# Side-chain variants of a minibinder against colipase-like protein 2

Target, colipase-like protein 2: MAAALALVAGILAGAGLPRWSALPHFKKSITDRCFHHSECFSGCCLLDLDSGGAFCAPRARRTMICLPQTKGAVNIICPCRVGLTCISEDLMCSRRCHII

Starting minibinder, 94 residues: SPPLSAEQNISLVRGIFEDHFSDKELREKYFANAAKAIRELRAKGSRIKRIQIEELSPDLHKVRIFYRPPGASGDLVLLMLLRNGNLIRQKIEQ

Backbone model:
């Protein structure tokens, strides 16, 4: 009885824990090298012409220049943070993030 | 690792323009303008960070080159307004 309970408890509490803590379920931080948007906490993998690589970058804040997220793996310019819309006021102005 | 050379910058930019523009003649004219600007910025010691291409109409485009002058704490933006393959206006944005 005690040995069987200890074995079951050991399986559930110690040895039986899911290995989800070892799975690659957390994402990369700002400045980390990336190959796809999905790797980044920010959701933006940004091409850096200076180095030729791509790195996780913050999404554009209010008033910052922006573009929509690319359908591919990397952005040339990051999209806006959630709650902002990427628009321009006229043809001659940059697209910038505005409050919806 | 060391920063890319000006020609490596331009090679990446050519790929970006090839992906963005289907019209070969227009693409080559706009790319030539961007490449010239990159060479001039690099000759003055600036680093090239990013490029943005925005289509305003089929024959009117904005190209923004994000660069960092030597010793600067932040980036500057060179805006190029391009129409029908020609550079119409160029200025530094804030």

The starting design met the target in three regions. Its N-terminal loop, first helix and first strand gathered around target L49 and D50, combining backbone hydrogen bonds, nonpolar packing and salt bridges. Strands 1 and 2 covered a hydrophobic patch formed by target I65, L67 and I77. Side chains from all four strands reached the target loop running from L91 to R95.

All structures and binding outcomes described here were computed, and none was measured in an experiment. Each variant was compared with the working design, meaning the best design up to that point. Residues belong to the binder unless marked as the target's.

## 1. I51→L

I51, in strand 1, rested against target L49. With leucine in its place, the variant came out level in the prediction, and the edit was not kept. L51 only grazed target L49 and I76, while I16 in helix 1 gained contact with target I76. The two isomers may simply have redistributed a similar amount of nonpolar packing.

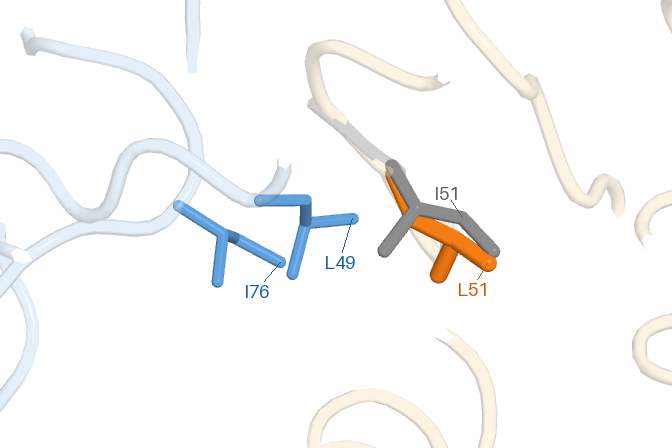
I51→L beside target L49 and I76, with the old side chain in gray, the new one in orange and target residues in blue. The close-ups each come from a single predicted structure, whose polar contacts are dashed; a bond that most other predictions lack is treated as absent in the text.

## 2. K49→R

K49, in strand 1, lay against target D50, formed a salt bridge with it and shared a backbone hydrogen bond with target L49. The prediction put arginine neither ahead nor behind, so lysine stayed. R49 preserved the backbone bond but paired with target D48 instead, apparently trading one salt bridge for another of similar value.

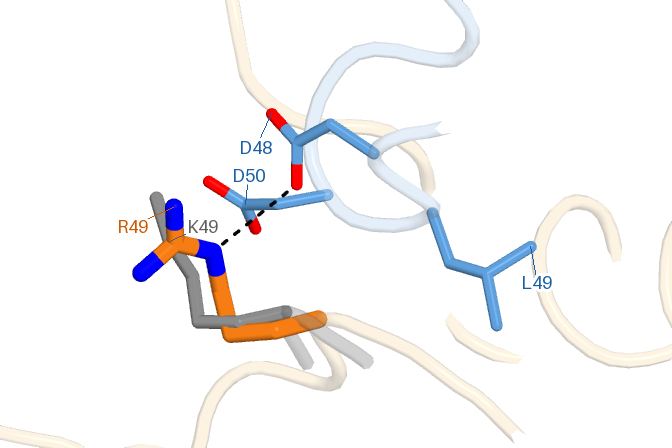
K49→R with target D48, L49 and D50.

## 3. I51→L + R64→Y

This variant edited both I51, which contacted target L49, and R64 in strand 2, which scarcely reached target C93 and S94. It came out ahead in the prediction and became the working design.

Y64 packed against target L67 and S94, while L51 again only brushed target L49 and I76. Elsewhere, I16 and R50 met target I76, L79 met target C93, and L56 lost target L91. Since I51→L alone had been neutral, the gain probably depended on tyrosine, whose uncharged ring may suit this partly nonpolar surface better than arginine.

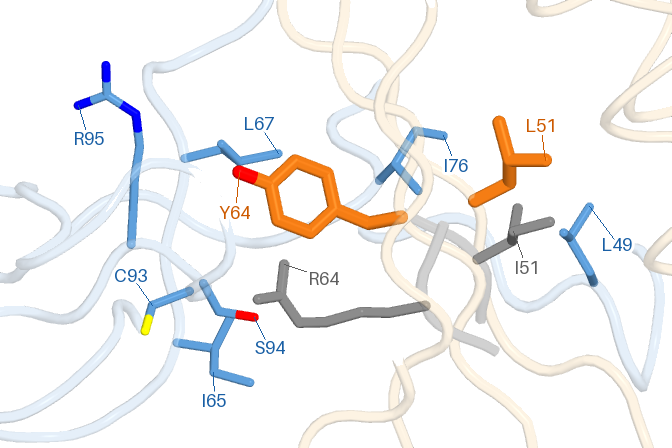
I51→L + R64→Y among target L49, I65, L67, I76, C93, S94 and R95.

## 4. Y64→L

The newly placed Y64, touching target L67 and S94, was changed to leucine. This variant moved ahead in the prediction and was carried forward. L64 retained only the contact with target S94. Q52 lost its packing against target L67 and I76, and E93 gained a salt bridge to target R96. A compact nonpolar side chain may fit here more easily than either arginine or tyrosine, although the contacts alone did not establish why.

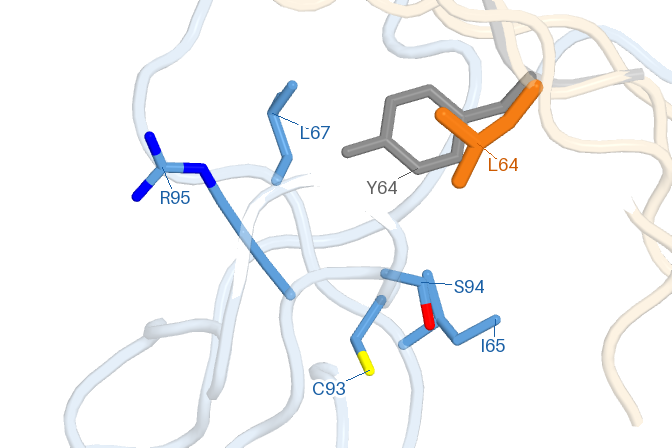
Y64→L near target I65, L67, C93, S94 and R95.

## 5. E54→Y

E54, in strand 1, lay alongside target R95 and formed a salt bridge with it. Tyrosine came out behind in the prediction and was dropped. Y54 packed against target P68 and R95 and hydrogen-bonded to the backbone of target C66, but these contacts apparently did not make up for the lost charge pair.

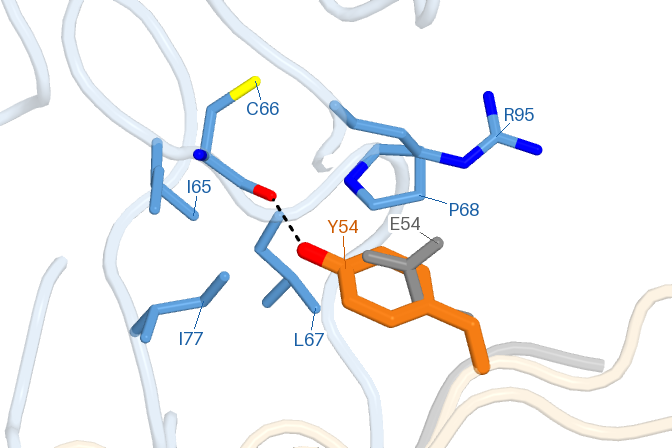
E54→Y with nearby target residues, including C66, P68 and R95.

## 6. R50→Q + G74→E

R50, in strand 1, touched target I76, whereas the loop residue G74 had no consistent partner on the target. Editing both left the prediction about even, and neither edit was retained. Q50 lay against target L46 and hydrogen-bonded to the backbone of target L47, possibly offsetting the contact it gave up. E74 remained unengaged.

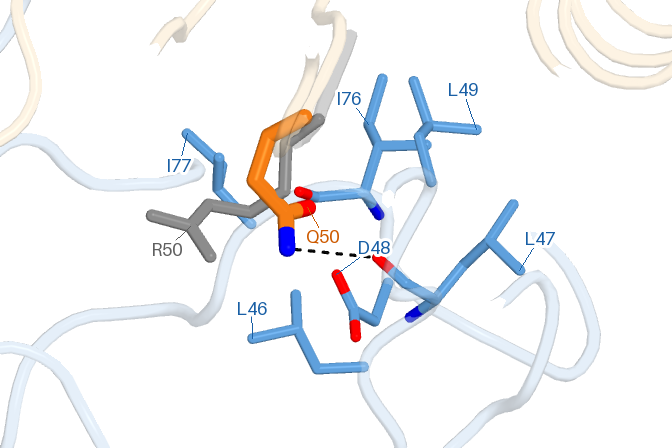
R50→Q beside target L46 through L49, I76 and I77.

## 7. Q94→M

The C-terminal Q94 hydrogen-bonded through its backbone to target R96. Methionine finished level in the prediction, leaving the working design unchanged. M94 made the same bond, as might be expected of an interaction that does not use the side chain.

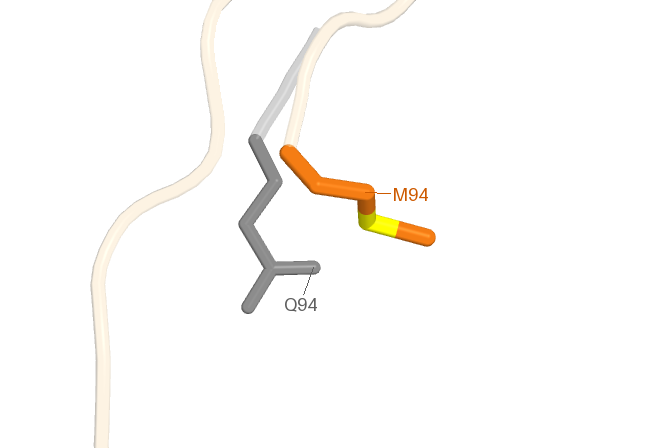
Q94→M, with no target residue near enough to be drawn.

## 8. K62→M

K62, in strand 2, donated hydrogen bonds to the backbone of target L91 and C93. The methionine variant fell behind in the prediction and was set aside. M62 made only glancing contact with those residues, although V77 gained packing against target I65 and L79 against target S94. Methionine resembles lysine in shape but cannot donate to backbone carbonyls, which probably accounted for the loss.

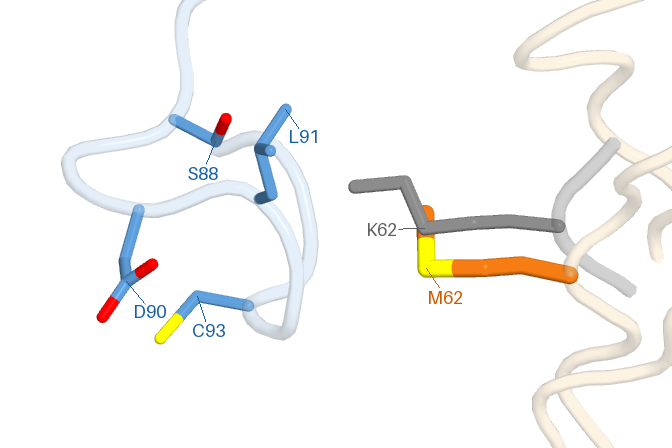
K62→M facing target S88, D90, L91 and C93.

## 9. L4→N

L4, in the N-terminal loop, shared a backbone hydrogen bond with target D50 and leaned on target S51 and G52. Asparagine roughly tied with it in the prediction and was not adopted. N4 kept the backbone bond, shifted its packing to target D50 and added a hydrogen bond to the backbone of target L49. The polar contact seemed to balance the lost leucine packing.

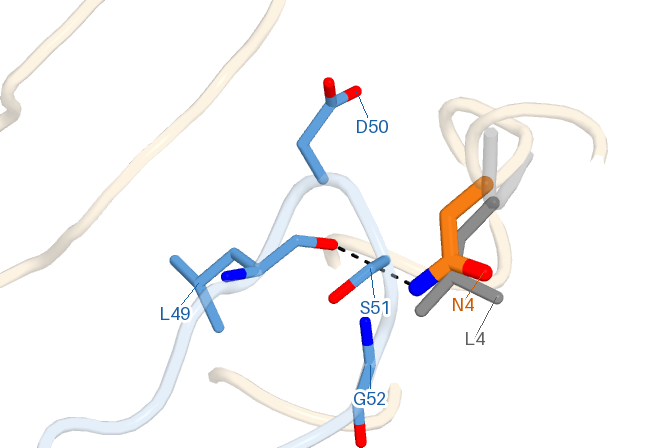
L4→N next to target L49, D50, S51 and G52.

## 10. Q52→A

Q52, in strand 1, rested on target I77. Shortening it to alanine put the variant far ahead in the prediction, and it became the working design.

A52 packed against target L67. Contacts also formed between E54 and target P68, K62 and target L91, and V77 and target I65, while the salt bridge from E93 to target R96 disappeared. Removing a long polar side chain from the hydrophobic patch may have let the sheet settle closer, with benefits extending beyond the edited position.

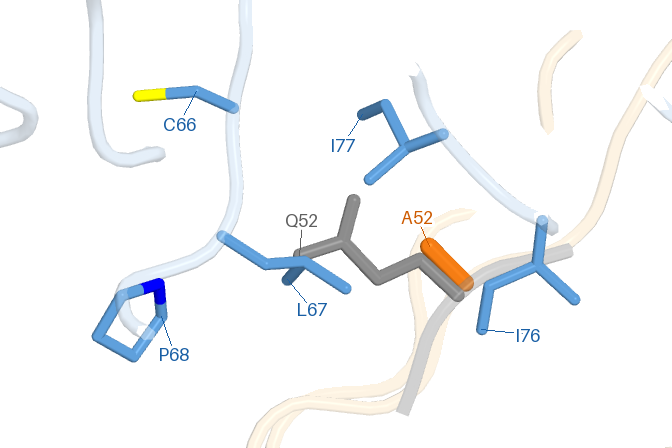
Q52→A opposite target C66, L67, P68, I76 and I77.

## 11. E93→P

E93, in strand 4, lay against target S94 and hydrogen-bonded to both its side chain and its backbone. The prediction placed proline behind, so glutamate remained. P93 had no lasting target contact. L79 also lost target S94, and the backbone bond from Q94 to target R96 was gone. Proline lacks glutamate's acceptor group and restricts the backbone, so it may have disturbed its neighbours as well.

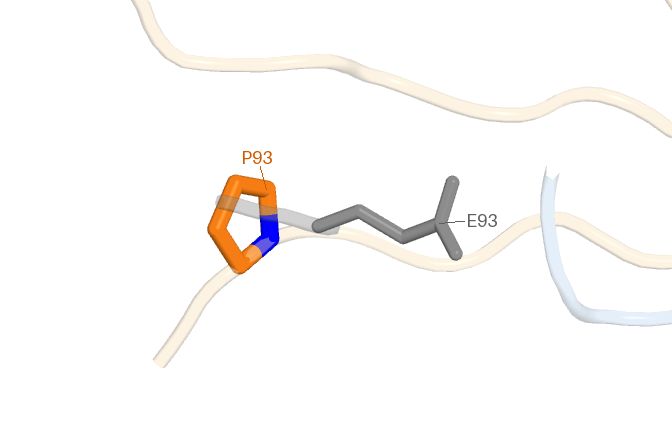
E93→P, with the old binder laid onto the new pose and no target residue close enough to draw.

## 12. K62→R

K62 now packed against target L91 as well as bonding to the backbone of target L91 and C93. Arginine came out even in the prediction, and lysine was retained. R62 kept both bonds and added one to the backbone of target D90, but brought its positive charge near target R95. Repulsion may have cancelled the extra bond. Together with the methionine result, this suggested a need for a positively charged hydrogen-bond donor.

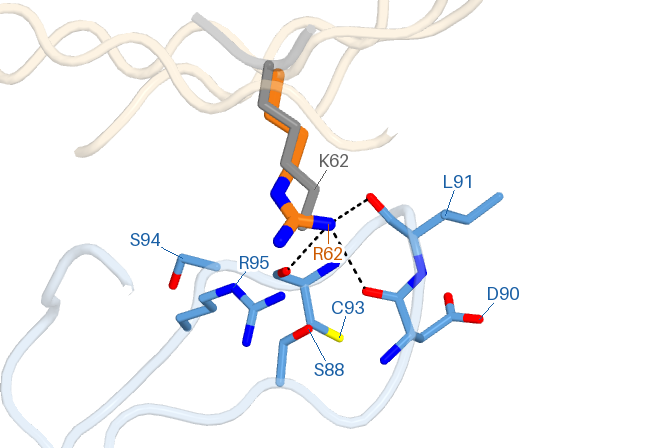
K62→R with target S88, D90, L91, C93, S94 and R95.

## 13. N9→Q + H20→F

Both edits lay in helix 1, where N9 hydrogen-bonded to the backbone of target L49 and H20 made no persistent target contact. The pair came out far behind in the prediction and was discarded.

Q9 kept the bond and also packed against target L49, while F20 stayed off the interface. R47 lost its packing with target D50, I48 lost target L49, and A52 switched from target L67 to target I77. The longer glutamine may have crowded the site, or phenylalanine may have shifted the helix. Neither edit was tested alone, so the cause remained open.

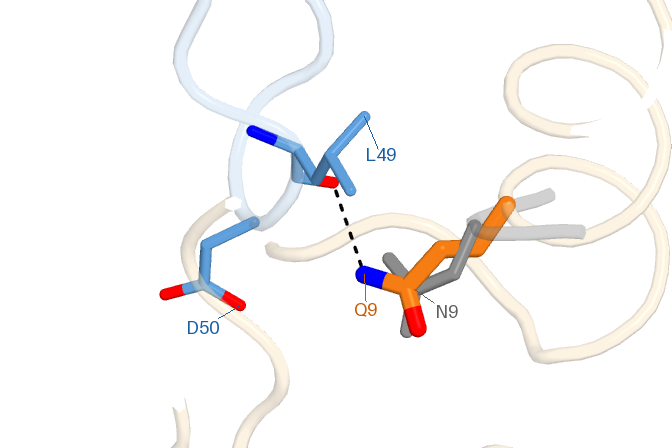
N9→Q beside target L49 and D50.

## 14. L79→F

L79, in strand 3, spanned target M92, C93 and S94. Phenylalanine made no clear difference to the prediction and was not carried forward. F79 still touched target M92 and C93, and E93 regained its salt bridge to target R96, but L64, L81 and K91 each lost packing against the same target loop. The ring seemed to be accommodated at some cost to its neighbours.

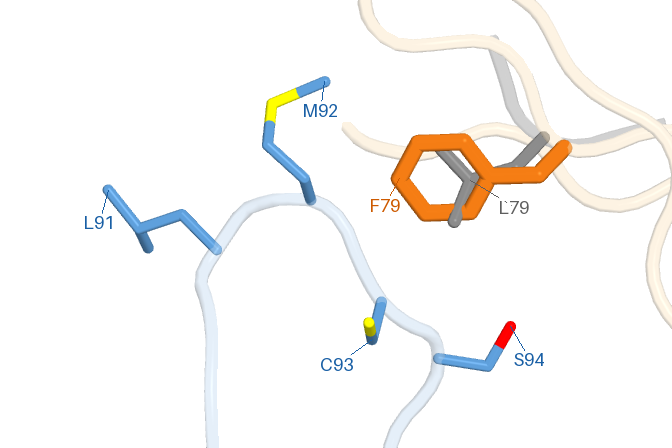
L79→F against target L91, M92, C93 and S94.

## 15. E54→I

By this point E54 touched target L67, P68 and R95 and still formed its salt bridge to the arginine. Isoleucine left the variant far behind in the prediction and was not kept. I54 contacted only target L67, and packing was also lost between K62 and target L91 and from L64 and L79 to target S94. A branched side chain with shorter reach probably compounded the loss of charge.

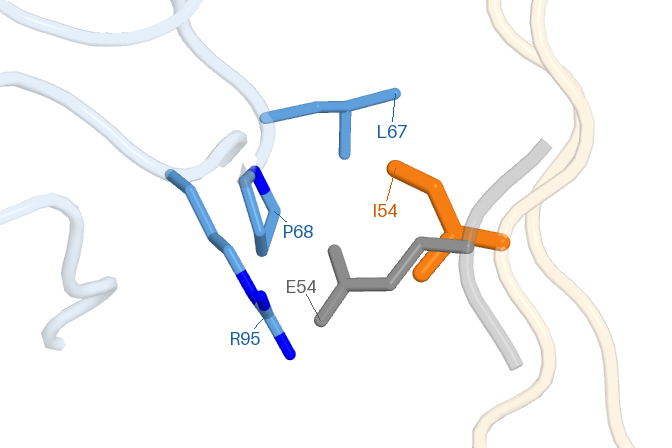
E54→I with target L67, P68 and R95.

## 16. I53→F

I53, in strand 1, made only marginal contact with target L67 and I76. The phenylalanine variant drew level in the prediction, and the working design stood. F53 remained just as peripheral. A52 gained target I76, while F66 lost target I77 and both L64 and L79 lost target S94. Extra bulk here appeared to rearrange the packing without improving it.

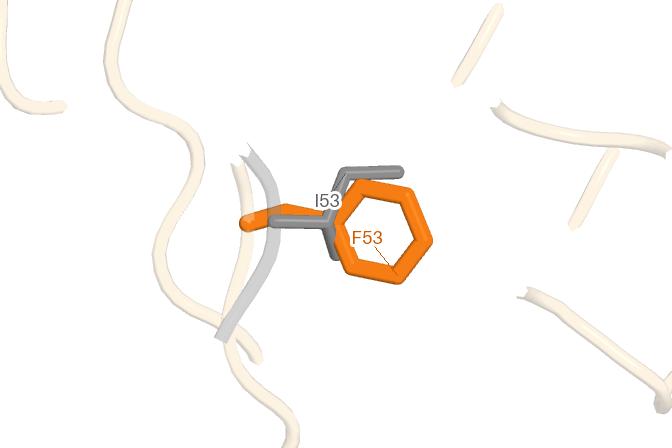
I53→F, with no target residue within drawing range.

## 17. E54→M

E54, with its salt bridge to target R95 and its packing against target L67, P68 and R95, was replaced by methionine. This variant came out behind in the prediction, so glutamate stayed. M54 reached target L67 and R95 but could not pair with the charge. Some new packing appeared at target I65 and I77, whereas A52 lost target L67 and K62 lost its hold on target L91. As with tyrosine and isoleucine, the missing salt bridge was the likely cost.

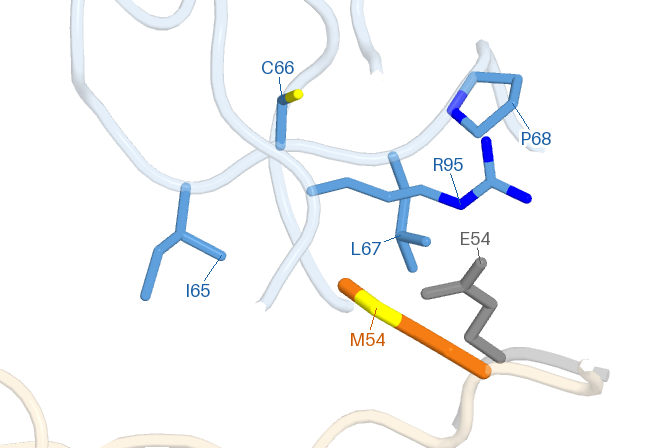
E54→M among target I65, C66, L67, P68 and R95.

## The final design and what the target favors

The best design overall carried I51→L + Q52→A + R64→L and came out far ahead of the start in the prediction, with a confidently modelled interface.

Final sequence: SPPLSAEQNISLVRGIFEDHFSDKELREKYFANAAKAIRELRAKGSRIKRLAIEELSPDLHKVLIFYRPPGASGDLVLLMLLRNGNLIRQKIEQ

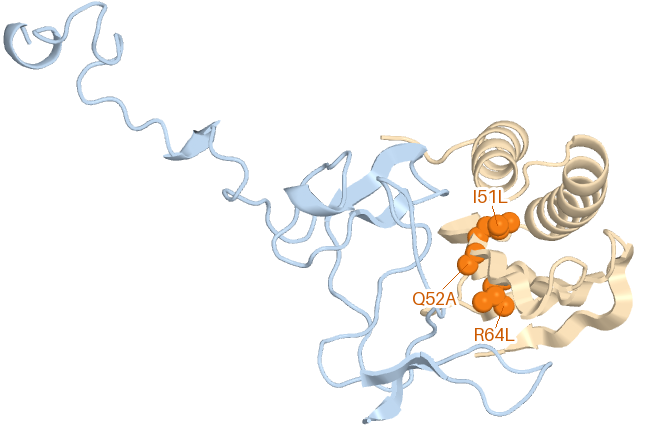
The final complex, with the target in pale blue, the binder in pale orange and side chains that differ from the start as orange spheres.

Across the hydrophobic patch at target I65, L67, I76 and I77, the predictions favor a nonpolar face with compact side chains at binder positions 52 and 64. Alanine was much preferred to glutamine at 52, and leucine, resting on nearby target S94, was preferred to tyrosine or arginine at 64. I16, F66 and V77 supplied further packing.

Along the target loop from L91 to R95, they favor specific polar partners: glutamate at 54 for target R95, lysine or arginine at 62 for the backbone carbonyls, and glutamate at 93 for target S94. Leucines at 56, 79 and 81 covered target L91 and M92. Around target L49 and D50, the modelled interface rested on backbone bonds from positions 4, 48 and 49, a hydrogen bond from N9, nonpolar L12 and V13, and basic residues at 47 and 49.

The predictions argue against uncharged replacements at 54, methionine at 62, proline at 93 and the combination N9→Q + H20→F. Larger aromatic side chains at 53 and 79 were tolerated but brought no predicted gain.